User: The target is a DUF1840 domain-containing protein from Pseudomonadota.

Target sequence: MLVRFDSKVGAFSMFEKDARTMIKLMGHSDTIPGAILGADVEKTLQTFQTSLNEVAKQETQDRSTKSDDEEAEESVSVNRRAYPMLELLKKAAKHTETVMWDFDEKLV

Starting binder: GVTIEEVEDILRRFYSKHKGVKLRIYEIEGNTLYFTIRVNGKELEGTLELDENDDVFIEFWYNDDYIFLSMEAAEMPEELDKFIEFLRRLQ

The two are predicted to dock like this:
């Protein structure tokens, strides 16, 4: 399933798994649908950036503590997956615009 | 690692097996591939970028919307299959 994030300053869709990760990084319960009001977007952006930095730090630490076994999983890093969400939050914060999300309605 | 030519081959083979889906790759520049997909009379513009970690980032534009997909190159057939099912339901 795809989830659409929508604001007056832009919109994008991504796979539900990645969308739920983004919502958690915003400091929100990963419920769908949901919204961040325009007045709250700047604080949400700061939370998102902090959360993203902490997850990136955790990923580095996890690699450092892994055994010699072939347990290293190749995965797209959270920083690279977060790109469209970060850009949307930056634009929405600049213009004080609400950001909403829901399952992409065309999937129903 | 994976080359853009291998990604191109995966993309062509994937879409060739899907009735009603027409892929046209019109430019490859470095590790970026530019294409269109026609589905149900709608044409989507897209770009695919392959990075040094064999990760693929695909952007689509359709109906004034933007779709951003990320996946490992090895996962392309499975992940793109989920996206094709989405496109077919846009009827």
């Amino acid at each position: 399933m795809l989830v659409r994030f929508d604001s007056k300053v832009g919109a994008f869709s991504m796979f539900e798994k990645d969308a739920r990760t983004m919502i958690k990084l915003m400091g929100h319960s990963d419920t769908i649908p949901g919204a961040i009001l325009g007045a709250d977007v700047e604080k949400t952006l700061q939370t998102f950036q902090t959360s993203l930095n902490e997850v990136a730090k955790q990923e580095t630490q996890d690699r450092s503590t892994k055994s010699d076994d072939e347990e290293a999983e190749e995965s797209v890093s959270v920083n690279r997956r977060a790109y469209p969400m970060l850009e949307l939050l930056k634009k929405a914060a600049k213009h004080t615009e609400t950001v909403m999300w829901d399952f992409d309605e065309k999937l129903v | 690692g994976v080359t853009i030519e291998e990604v191109e081959d995966i993309l062509r083979r994937f879409y060739s097996k899907h009735k009603g889906v027409k892929l046209r790759i019109y430019e490859i520049e470095g590790n970026t591939l530019y294409f269109t997909i026609r589905v149900n009379g709608k044409e989507l513009e897209g770009t695919l970028e392959l990075d040094e970690n064999d990760d693929v980032f695909i952007e689509f534009w359709y109906n004034d919307d933007y779709i951003f997909l990320s996946m490992e190159a090895a996962e392309m057939p499975e992940e793109l299959d989920k996206f094709i099912e989405f496109l077919r339901r846009l009827q």

All structures and binding effects discussed here are computed, not measured.

Assume K to E at position 82, in the binder's second helix, is introduced. Is binding predicted to drop?

Model: No, it's predicted to rise. K82 only grazes target F15, whereas E82 rests against it and hydrogen-bonds to the backbone of target M1, probably anchoring the helix. Binder E79 also gains a salt bridge with target K17, though binder F86 loses target L107. This becomes the best design so far.

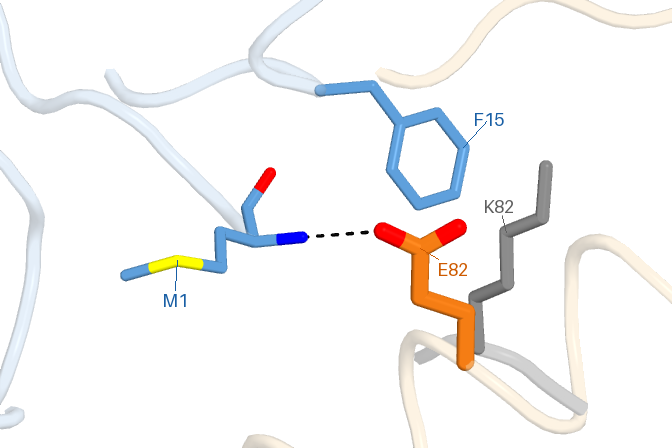
K to E at position 82 beside target M1 and F15, with the old side chain gray, the new one orange and target residues blue. Each close-up shows one of several predicted models, with close polar atoms joined by dashes; the text counts only contacts that most of the models share.

User: After Y to N at position 66, in the fifth strand, does the modelled binder hold the target more or less avidly?

Model: Less avidly, it seems. Both residues make a backbone hydrogen bond with target S13, but only tyrosine's ring lies against target F12. Binder F68 picks up F12 and binder R89 reaches target L107, apparently without making up for the ring. Y66 stays.

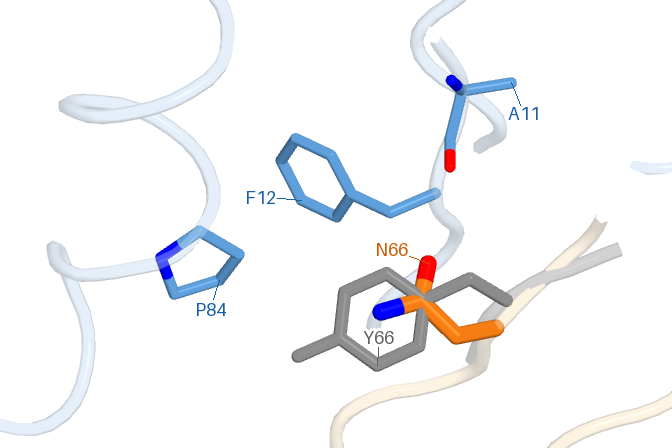
Y to N at position 66, with target A11, F12 and P84.

User: Is E to A at position 82 likely to harm predicted binding?

Model: Yes, likely harmful. Alanine is too short to keep either the hydrogen bond to target M1 or the contact with F15. Binder S70 gains a hydrogen bond to target D18 and binder M71 meets F15, but glutamate's own contacts appear to matter more, and E82 remains.

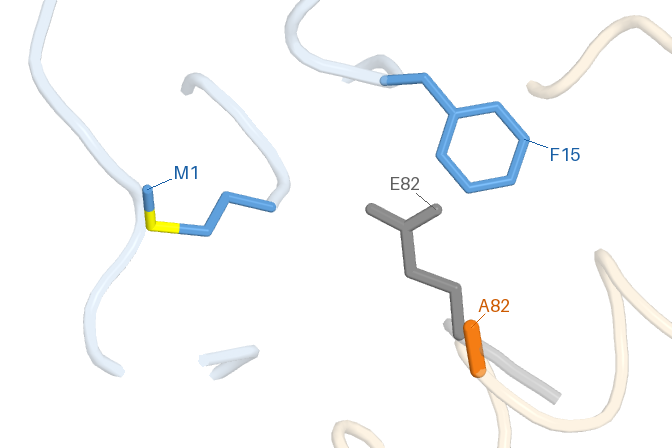
E to A at position 82, with target M1 and F15.

User: Suppose Y to M at position 62, in the fourth strand, comes with E to L at position 82. Is binding predicted to fall?

Model: Yes, it's predicted to fall. M62 gives up tyrosine's contact with target L107, and L82, though hydrophobic, holds neither target F15 nor M1. Binder S70 again bonds to target D18. Either loss could be responsible, and neither substitution is kept.

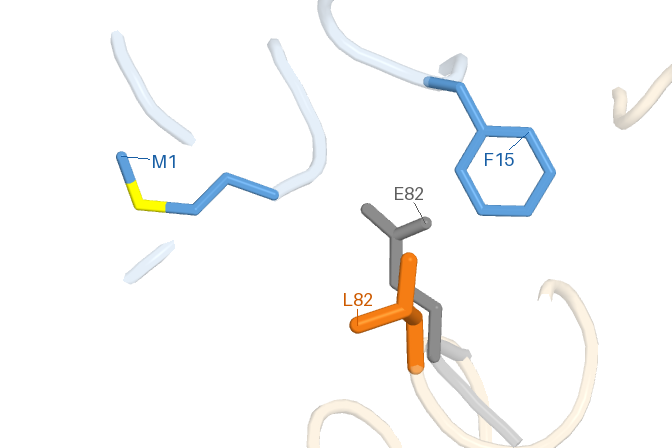
E to L at position 82, with target M1 and F15.

User: With S to D at position 70, in the fifth strand, is computed binding tighter or looser?

Model: Much looser, it seems. Serine only brushes target F15, D18, V76 and R81. Aspartate forms salt bridges with target R80 and R81, which looks attractive, so the contacts alone don't explain the result. Perhaps stripping water from a charge near the acidic target D18 costs more than those bridges return. The variant is discarded.

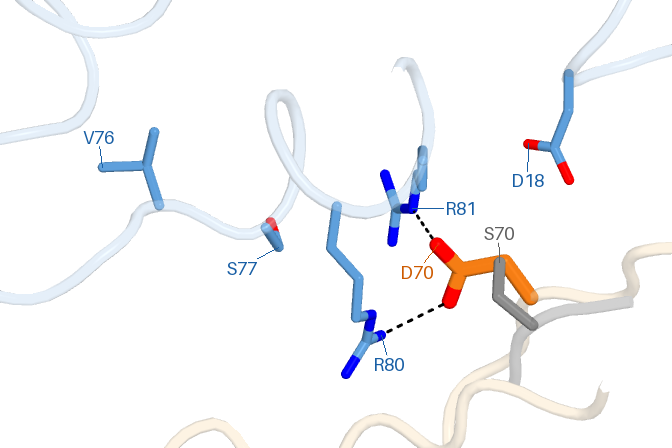
S to D at position 70, with target D18, V76, S77, R80 and R81.

User: Are D to H at position 55 and Y to V at position 62, both in the fourth strand, likely to hurt predicted binding?

Model: Yes, they likely hurt. H55 keeps aspartate's contact with target V76 and adds a hydrogen bond to S77, but the smaller V62 loses target L107. Binder D65 gains a salt bridge with target K106 and binder Q91 meets target V108, while binder I67 leaves target S13. Losing the tyrosine is a plausible cause, though it isn't isolated. Both substitutions are dropped.

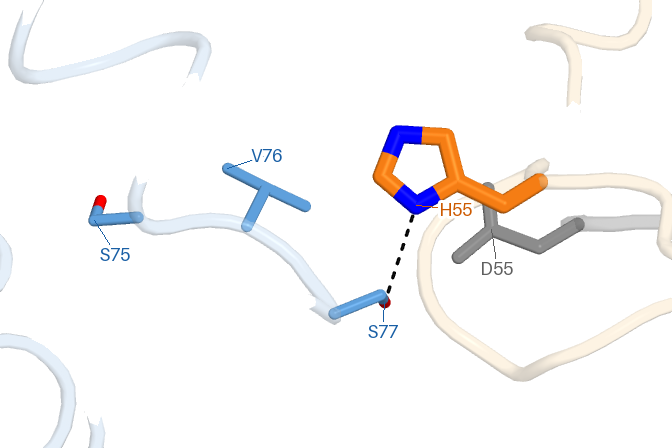
D to H at position 55, with target S75, V76 and S77.

User: Assume Y to F at position 66 and F to M at position 83, in the second helix. Is binding predicted to weaken?

Model: Yes, it's predicted to weaken. F66 preserves the contact with target F12 and the backbone bond to S13. Flexible M83, however, loses the hold that phenylalanine has on target L2 and F15, and binder I67 slips off target S13. That points toward position 83 without proving it. The best design so far is unchanged.

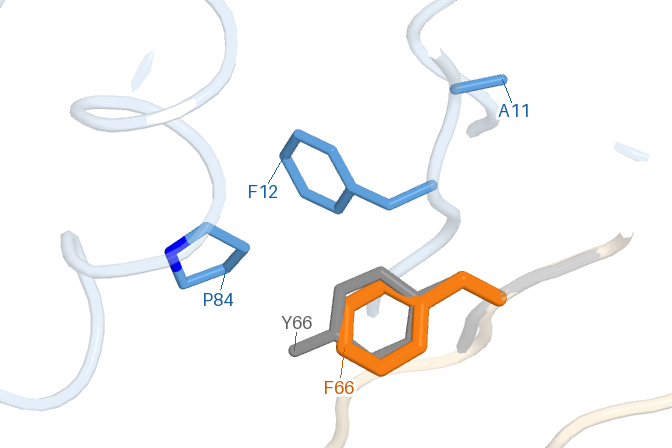
Y to F at position 66, with target A11, F12 and P84.

User: After S to A at position 70, does the model show more or less avid binding?

Model: More avid, it seems. Alanine lightly touches target D18, V76 and R81, much as serine does, so no new contact explains the gain. Given aspartate's result, this spot may prefer a small side chain with no polar group to bury. A70 joins E82 in the best design so far.

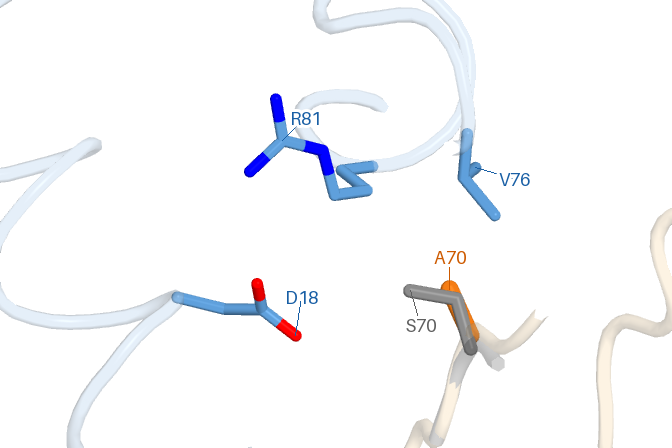
S to A at position 70, with target D18, V76 and R81.

User: Is L to Y at position 44, in the third strand, together with E to L at position 82, likely to damage predicted binding?

Model: Yes, likely very damaging. Y44 loses leucine's faint contact with target L107, L82 again lets go of target M1 and F15, and binder I67 loses target S13. The bulkier tyrosine might also strain the binder's fold, but the two effects can't be separated. Neither substitution carries forward.

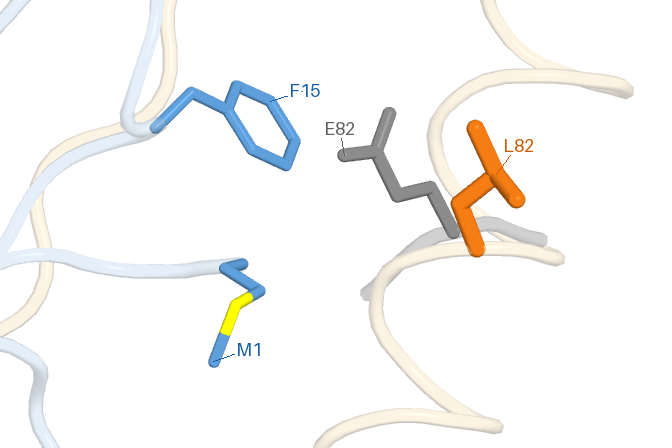
E to L at position 82, with target M1 and F15.

User: Say F to Y at position 57, in the fourth strand, accompanies F to L at position 86, in the second helix. Is binding predicted to drop?

Model: Yes, it's predicted to drop sharply. Y57 still lies against target V76 and R80, but L86 trades phenylalanine's contacts with target L2 and D104 for M1 and L107. Binder I67 also loses target S13, and binder E82 loses target F15. The smaller leucine may unsettle this hydrophobic patch, though the added hydroxyl at 57 could contribute. Both phenylalanines stay.

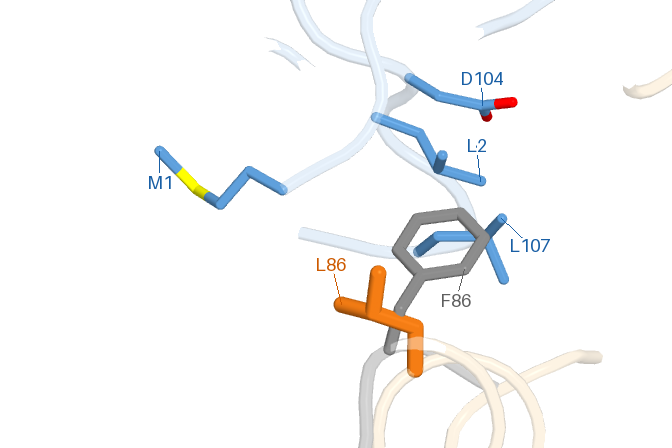
F to L at position 86, with target M1, L2, D104 and L107.

User: After E to K at position 43, in the third strand, is modelled binding stronger or weaker?

Model: Weaker, it seems. Neither residue makes lasting contact with the target, so the interface offers no explanation. Reversing the charge might act through the binder's fold or longer-range electrostatics. E43 is retained.

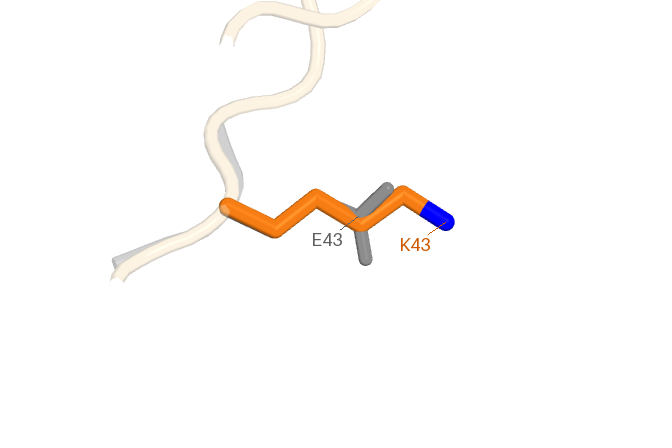
E to K at position 43, with no target residue near enough to be drawn.

User: Is D to Q at position 55 likely to be harmful, going by the predictions?

Model: Yes, likely harmful. Aspartate sits against target V76, whereas glutamine merely skims S77, and binder D51 loses its salt bridge with target R80. The longer, neutral side chain may fit this edge of the interface less well, so D55 stays.

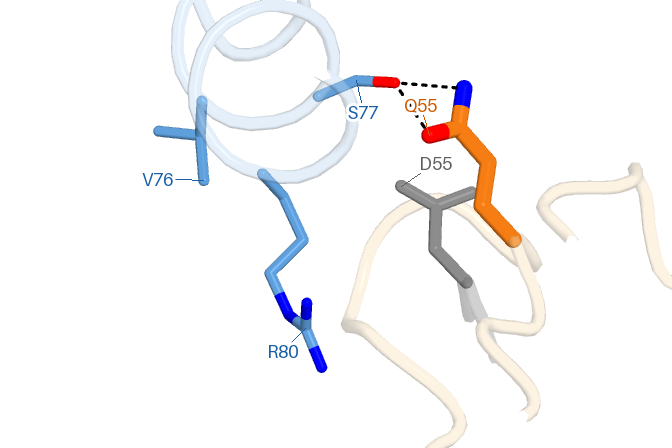
D to Q at position 55, with target V76, S77 and R80.

User: Assume I to L at position 67 and E to L at position 72, both in the fifth strand. Is binding predicted to decline?

Model: Yes, it's predicted to decline steeply. L67 shifts from target S13 to L2 and L107. L72 presses against target E74 and S75, which glutamate only grazes along with V76. Binder F86 gains target L107, but binder E79 and E82 both lose target F15, and E82's bond to target M1 disappears. The new contacts seem to come at the helix's expense, though neither substitution can be singled out. Both are set aside.

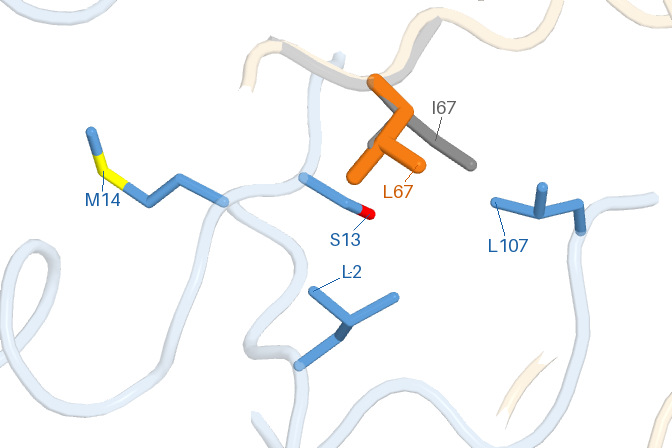
I to L at position 67, with target L2, S13, M14 and L107.

User: After E to S at position 79, in the second helix, is predicted binding more or less avid?

Model: Apparently neither; it looks about the same. Serine keeps the contact with target F15 but gives up the salt bridge with K17. That bridge seems to add little, as is common for charge pairs exposed to water. The best design so far keeps E79.

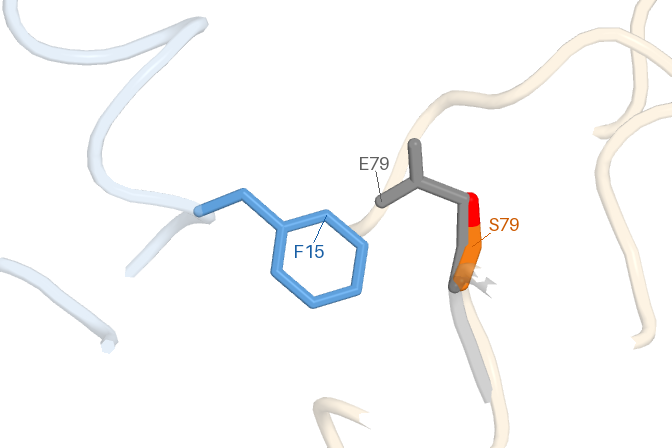
E to S at position 79 beside target F15, with the old binder laid onto the new pose.

User: Are E to D at position 79 and L to V at position 90, in the loop after that helix, likely to harm predicted binding?

Model: No, they're likely beneficial. D79 stays against target F15 without the salt bridge to K17, and V90 touches target E105, K106 and L107, just as leucine does. The contacts don't explain the gain, and this variant alone can't assign it to either substitution. Both enter the best design so far.

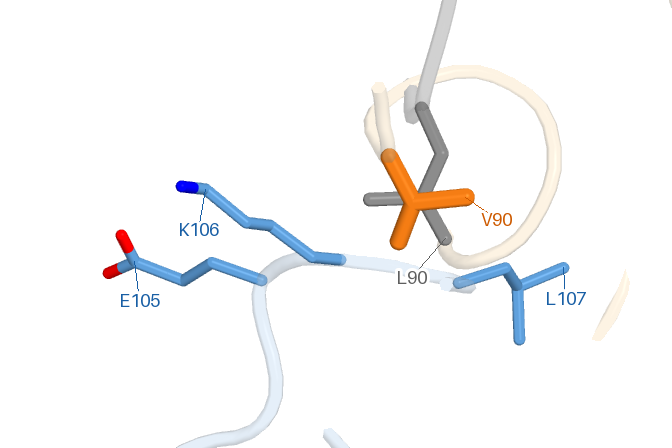
L to V at position 90, with target E105, K106 and L107.

User: Suppose D to E at position 79 is then introduced. Is binding predicted to drop?

Model: No, it's predicted to stay about level. Glutamate restores the salt bridge with target K17 and keeps F15, again to little effect. Since V90 is present either way, the previous gain probably comes from valine, perhaps because its compact shape suits the target's terminal loop. D79 is kept.

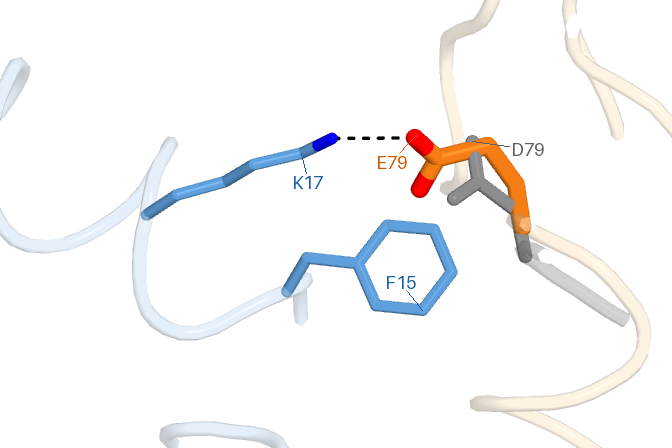
D to E at position 79, with target F15 and K17.

User: Which design is best overall?

Model: The one carrying A70, D79, E82 and V90. It is predicted to bind far better than the starting design, with a confidently modelled interface.

Final binder: GVTIEEVEDILRRFYSKHKGVKLRIYEIEGNTLYFTIRVNGKELEGTLELDENDDVFIEFWYNDDYIFLAMEAAEMPEDLDEFIEFLRRVQ

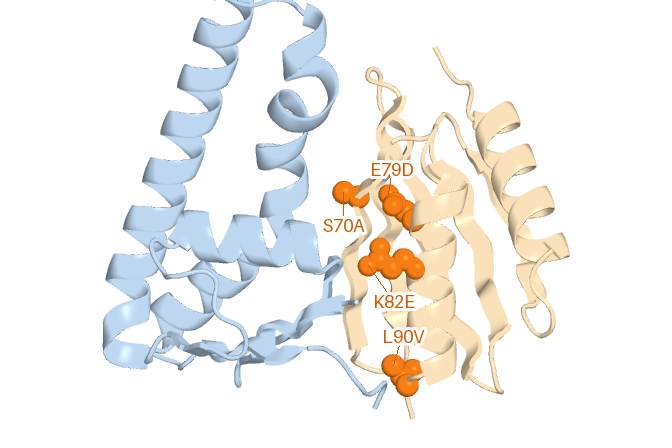
The whole final complex, with the target pale blue, the binder pale orange and side chains that differ from the start as orange spheres.

User: What does this target want from a binder?

Model: The predictions favor a strand that pairs with the target's backbone at S13, through binder Y66 and F68, with an aromatic ring at 66 against target F12. Alongside it, they favor hydrophobic cover for target L2 and F15 from binder I67, L69, F83 and F86, and Y62 against target L107, although the support for I67, F83, F86 and Y62 comes from paired substitutions.

Of the residues tried, glutamate does best at binder position 82, reaching target M1 and F15. Alanine suits position 70, beside target R81, and valine appears to suit 90. Position 79 accepts glutamate, aspartate or serine. Around the edges, binder D51 and D65 form salt bridges with target R80 and R4, and binder F57 lies against target R80.

The predictions argue against aspartate at 70, glutamine at 55, lysine at 43, and giving up the aromatic rings or E82. An extra salt bridge is not enough to justify a substitution: those tried at 70 accompany a large predicted loss, and the one at 79 makes little difference.